User: This site on gluconokinase mixes exposed hydrophobic side chains with charged groups and bare loop backbone. How can a minibinder cover the greasy parts while satisfying the polar ones?

Target: MSTPPVVVVMGVAGTGKTTIGPLVAAQLGVTYAEGDDFHPPANIAKMSAGTPLDDADRAPWLDAIGRWAHGRADRGGVVSCSALKRSYRDRLRAEAPGLVFLHLTGDRALIEDRMGHRQGHFMPAKLLDSQFATLQPLGADESGVEVDVRGTPEEIAARAVAAPSALGLRARPRTRALTERTVPRDDFPPPVDPPLPHTSPSPLPPRK

Starting binder: MSKEKRKRIFKILLGFAKNRAKEEGVDPKLAEEFLRKNFDEILSVYEFEIDEDYAEAAEEIVEKVKEEAQ

This is the structural model for those sequences.
């Protein structure tokens, strides 16, 4: 039996990252971590004052997630992170070259319709437009798999675990040459905080 | 969700909502009241993994407050 990979569950809002992530982790028999729990205290303070983060602020956050993933390389793990931009995924991979991305995908209309079964006054149309505009899908050179969000959370998690690239045997090797490079030449600072993973509550199941 | 994470999300979202309210000429106290009343619904929609989620939720909060004020 191969060692489970470290899996980053990514995707736009409403795809169920924080529901699917723990279910995937349970099926793989590995720990689950919430990506937003890795923010350094300075980021929490800045956001608590109502100020958005910039990429310099995100760098130590992404590095902390990547270091957690690196520390799990011999036993696997699952972490949620929207990871919408290729540059964010590249930074995670620089710390943890063996990680794979699980991209929870769905048409905007499908995701919006599923979210419309939640009671309430919040219809996230603007959020979905912004996130789909930001999303840079997995490139052919990136290790990962796309999984459609149709079905129950349990069905989605089962498809994710069954997908060829989710179990290490199915993930393409890191074929970008010289994956032994440690840190990209961007100006992201080194990580400053140890990771403290937490579990997340489940979102509602989708409608058929 | 742990109580600690819930409190962290609330505090961050409150900061974004008050700032957005000020930017749009809305009483920040009304944004806070709306947030407190609707926090569980907001949590069911947003994952709050990244700061963009907070900014977008705050924009929606202030938009709803404006709609209620007319």

Advisor: The starting design sets its first helix against target M47 and S48, surrounds target F122 with its other two helices, and points an acidic loop toward target K17 and R58. All structures and binding outcomes here are computed predictions, not laboratory measurements.

User: Binder E60 rests against target F122. Where does the E60I mutant land relative to the parent sequence, meaning the best design so far?

Advisor: On par, by prediction, so the edit is not kept. I60 still meets F122, suggesting that a greasier side chain adds little to this contact.

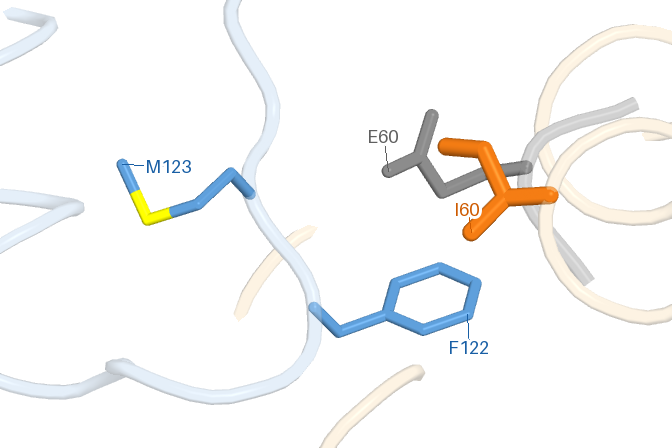
E60I beside target F122 and M123, with the old side chain gray, the new one orange and target residues blue. In every panel, a dashed line is a polar contact in that particular model; the discussion ignores those that don't recur across predictions.

User: Binder V45 touches target P124. Would V45W bind less well?

Advisor: No, it is predicted to bind about as well, and the parent sequence stays. W45 reaches target M115, F122, M123 and P124 and hydrogen-bonds to the F122 backbone. The broader contact brings no evident gain.

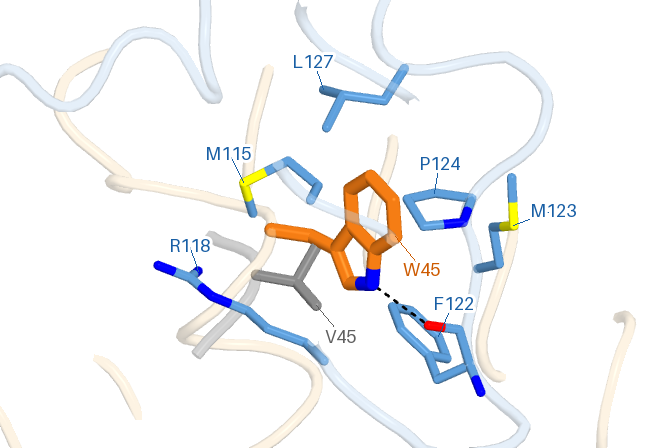
V45W with target M115, F122, M123 and P124.

User: Binder S44 grazes target R118, next to V45 on target P124. Does S44Y with V45Q impair binding?

Advisor: No, predicted binding is intact, though neither edit is kept. Y44 only brushes target M115, while Q45 hydrogen-bonds to that residue's backbone, perhaps offsetting the lost valine contact.

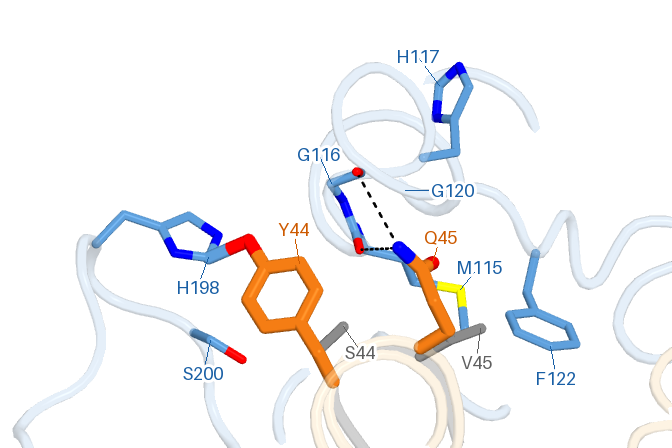
S44Y and V45Q near target M115, G116 and F122.

User: Binder E60 touches target F122, and binder E63 forms a salt bridge with target K126. If built, would a mutant with E60W and E63Q beat the parent sequence?

Advisor: Probably not; they are predicted to be even, so the parent sequence stands. W60 stays on F122 and Q63 has no steady partner, which suggests that the salt bridge is dispensable.

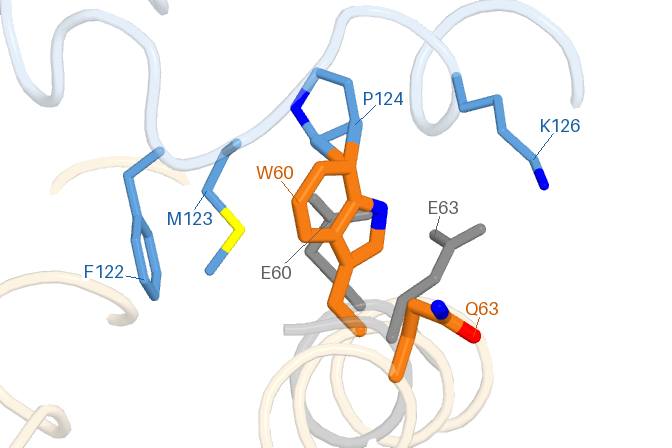
E60W and E63Q near target F122 and K126.

User: Binder R8 pairs with target D36 and D37, and binder E47 with target K17, while V45 and E63 meet target P124 and K126. Is binding preserved with R8H, V45W, E47W and E63Q?

Advisor: No, predicted binding is reduced, and the mutant is dropped. It has no reliable bound arrangement from which to read contacts. Since V45W and E63Q are tolerated in other mutants, lost charge pairing at binder position 8 or 47 is a plausible cause.

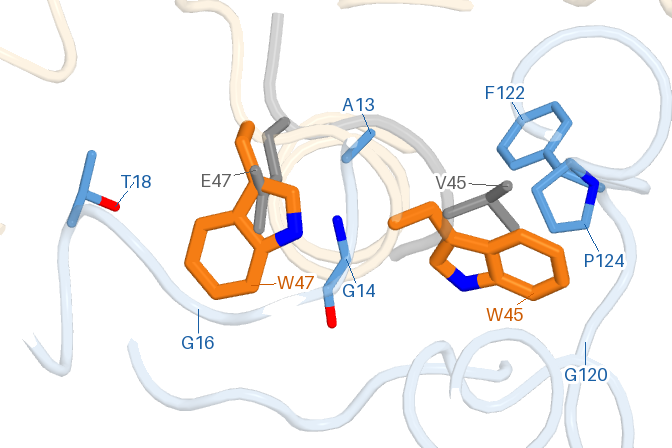
E47W and V45W with target G14, G16, F122 and P124.

User: Binder E41 lies along target G120 to F122, hydrogen-bonding to the H121 and F122 backbone. Binder K64 also bonds to the H121 backbone. Where does E41I with K64Y land?

Advisor: Below the parent sequence in predicted binding. Y64 keeps its hydrogen bond and touches target F122, but I41 merely skims target Q119. Isoleucine's side chain cannot hydrogen-bond, so position 41 is the likelier cause, though neither edit is tested alone.

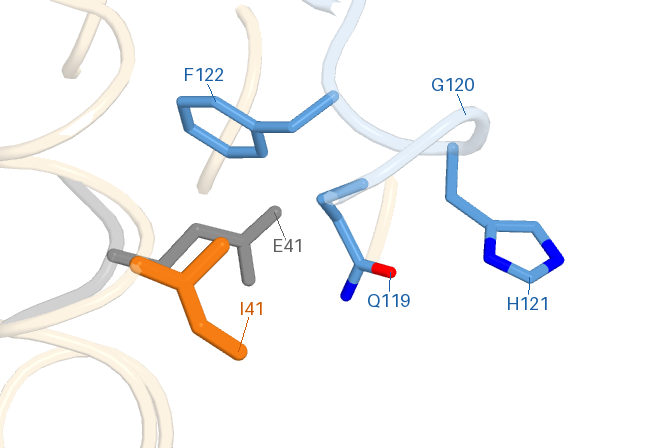
E41I beside target Q119, G120, H121 and F122.

User: Binder E4 has no steady contact, while E56, in the third helix, touches target L127 and hydrogen-bonds to S130. Would E4A with E56F bind less well?

Advisor: No, it is predicted to bind far better and becomes the parent sequence. A4 makes no steady contact either, whereas F56 lies against target K126, L127 and S130. The ring probably helps by covering the leucine and the lysine's hydrocarbon stem, although alanine may also steady the first helix.

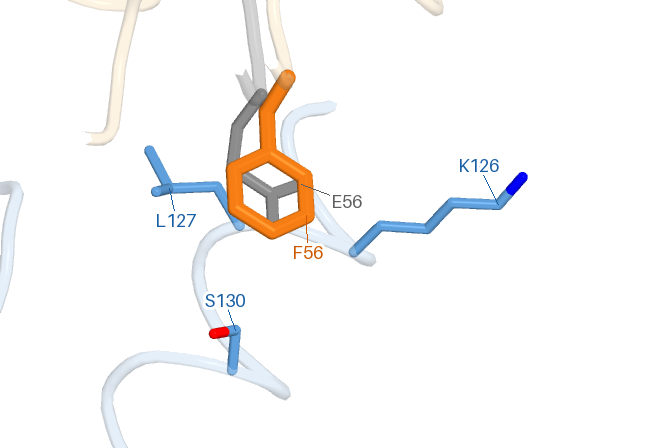
E56F with target K126, L127 and S130.

User: With binder F56 on those residues, does F56I impair binding?

Advisor: Yes, predicted binding is impaired, so F56 stays. I56 touches target K126 and L127 but misses S130. Hydrophobicity alone seems insufficient, and the ring's reach or flat shape probably matters.

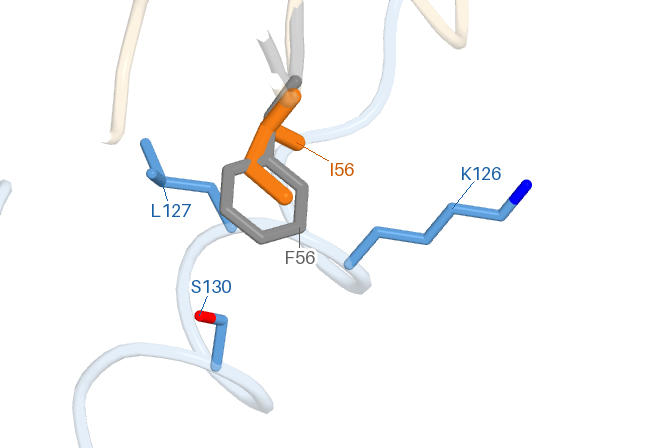
F56I with target K126, L127 and S130.

User: Binder R8 pairs with target D36 and D37, I12 touches target M47, N19 bonds to the backbone of target A49 and G50, and E60 meets target F122 and the M123 backbone. Would R8K, I12E, N19H and E60L together beat the parent sequence?

Advisor: Probably not; the mutant is predicted to fall far short. K8 pairs only with target D36, and E12 hardly reaches M47. H19 and L60 still touch target G50 and F122, respectively, but lose their backbone hydrogen bonds. Those losses and a charge beside methionine could all contribute.

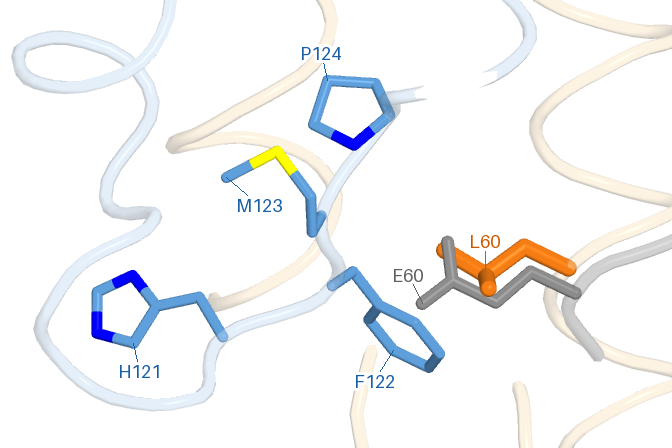
E60L beside target H121, F122, M123 and P124.

User: Binder I42 touches target F122, E47 grazes target G14 and R118, D51 meets target L53 and R58, and F56 covers target K126, L127 and S130. Is binding preserved with I42E, E47D, D51E and F56V?

Advisor: No, it is predicted to weaken, so the parent sequence stays. E42 leaves target F122, D47 only brushes target G14, and E51 keeps its partners while adding target M47. V56 touches target M123 and L127. Poorer hydrophobic cover from positions 42 and 56 is a reasonable guess.

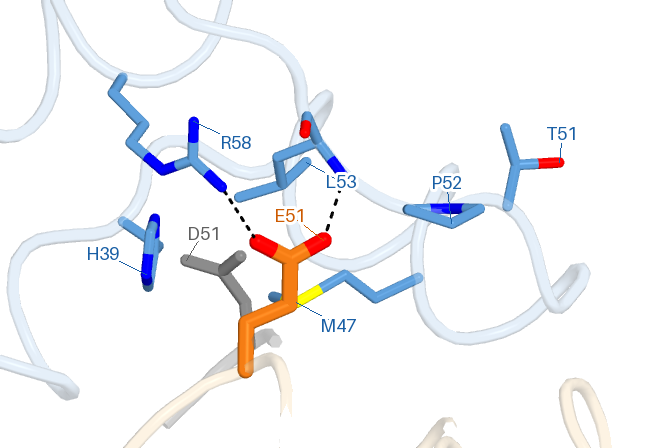
D51E near target M47, L53 and R58.

User: Binder A4 has no steady partner, F56 covers the target L127 patch, E60 meets target F122 and M123, and K64 bonds to the target H121 backbone. Where does a mutant with A4E, F56E, E60Q and K64R land?

Advisor: Far below the parent sequence, by prediction. Q60 and R64 keep the backbone bonds and E4 has no steady contact, but E56 touches only target L127. Undoing E4A and E56F probably explains much of the drop.

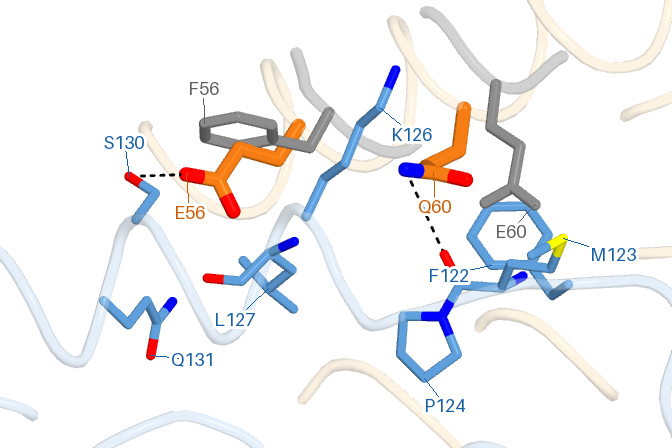
F56E and E60Q with target F122, M123, K126 and L127.

User: Binder V45 now touches both target F122 and P124. Would V45L bind less well?

Advisor: Yes, less well in the prediction, so valine stays. L45 keeps F122 but loses P124. Since tryptophan and glutamine are tolerated in the earlier parent sequence, neither size nor that lost contact fully explains the result.

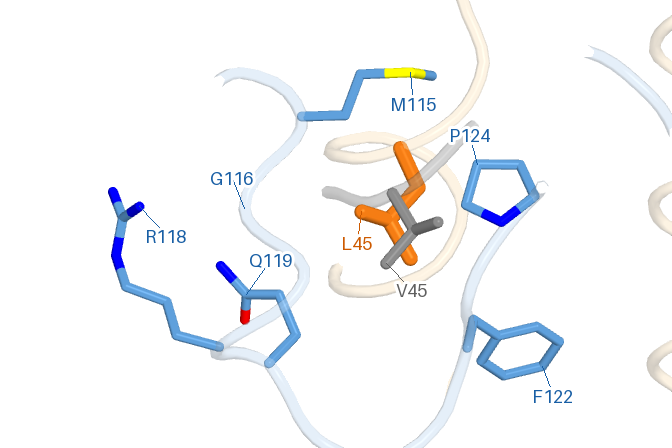
V45L near target M115, F122 and P124.

User: Binder D53, early in the third helix, only skims target A13 and L127. Does D53E impair binding?

Advisor: No, it improves predicted binding and joins the parent sequence. E53 settles against target L127, probably because the extra methylene adds reach without changing the charge.

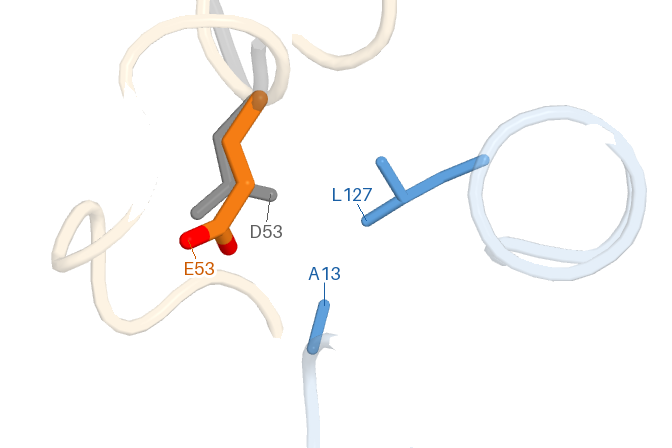
D53E with target A13 and L127.

User: Binder K29 has no steady contact, and F56 lies on target K126, L127 and S130. Would K29E with F56H beat the parent sequence?

Advisor: Probably not; it is predicted to fall short and is dropped. E29 also lacks a partner, while H56 keeps K126 and L127 but loses S130. The smaller, more polar ring may cover this patch less well, though the charge reversal could also matter.

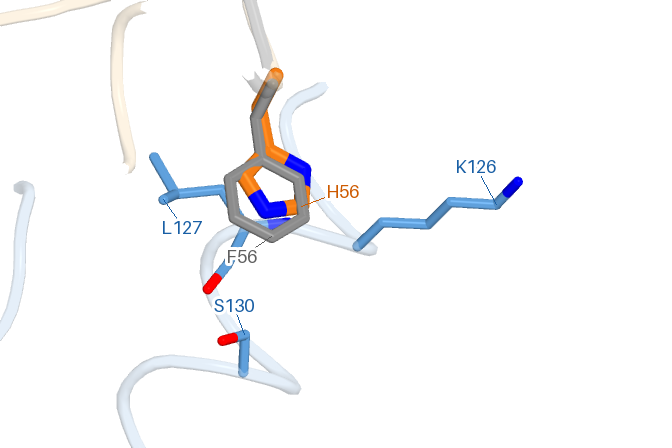
F56H with target K126, L127 and S130.

User: Binder K11 touches target S48, I12 touches target M47, and E53 and F56 share the target L127 patch. Is binding preserved with K11I, I12F, E53T and F56H?

Advisor: Preserved and improved, by prediction, so all four edits enter the parent sequence. I11 stays on target S48, and F12 spreads across target I44, M47 and S48. T53 touches target L127, and H56 meets K126 and L127. Wider cover by F12 may outweigh a cost from histidine, but no edit can be credited alone.

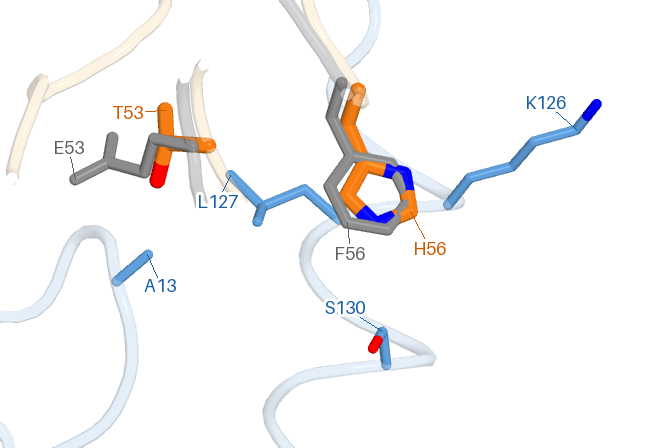
F56H and E53T with target A13, K126, L127 and S130.

User: Which design comes out best overall?

Advisor: The one carrying E4A, K11I, I12F, D53T and E56H relative to the start. It is predicted to bind far better than the starting design, with a confidently modelled interface.

Final binder: MSKAKRKRIFIFLLGFAKNRAKEEGVDPKLAEEFLRKNFDEILSVYEFEIDETYAHAAEEIVEKVKEEAQ

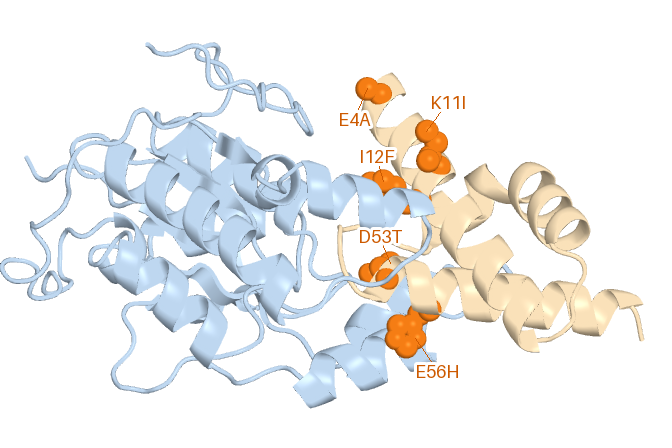
The final complex, with the target pale blue, the binder pale orange and side chains that differ from the start as orange spheres.

User: What does this target want from a binder?

Advisor: The predictions favor covering three hydrophobic patches. Around target M47, the best design uses aromatic F12, F16 and Y54. Around target F122 and P124, it uses F34, I42, V45 and Y46. At target K126 and L127, binder position 56 favors a ring: phenylalanine has the clearest support, and histidine succeeds only in one combination. Position 53 seems to benefit from reaching L127.

They also favor keeping polar partners: binder N19, E41, E60 and K64 for the target's loop backbone, and R8 for its aspartates, although that evidence comes mostly from combined edits. They argue against isoleucine, valine or glutamate at 56, leucine at 45 and, less certainly, acids at 12 or 42. Extra bulk at 45 or 60 brings no predicted gain.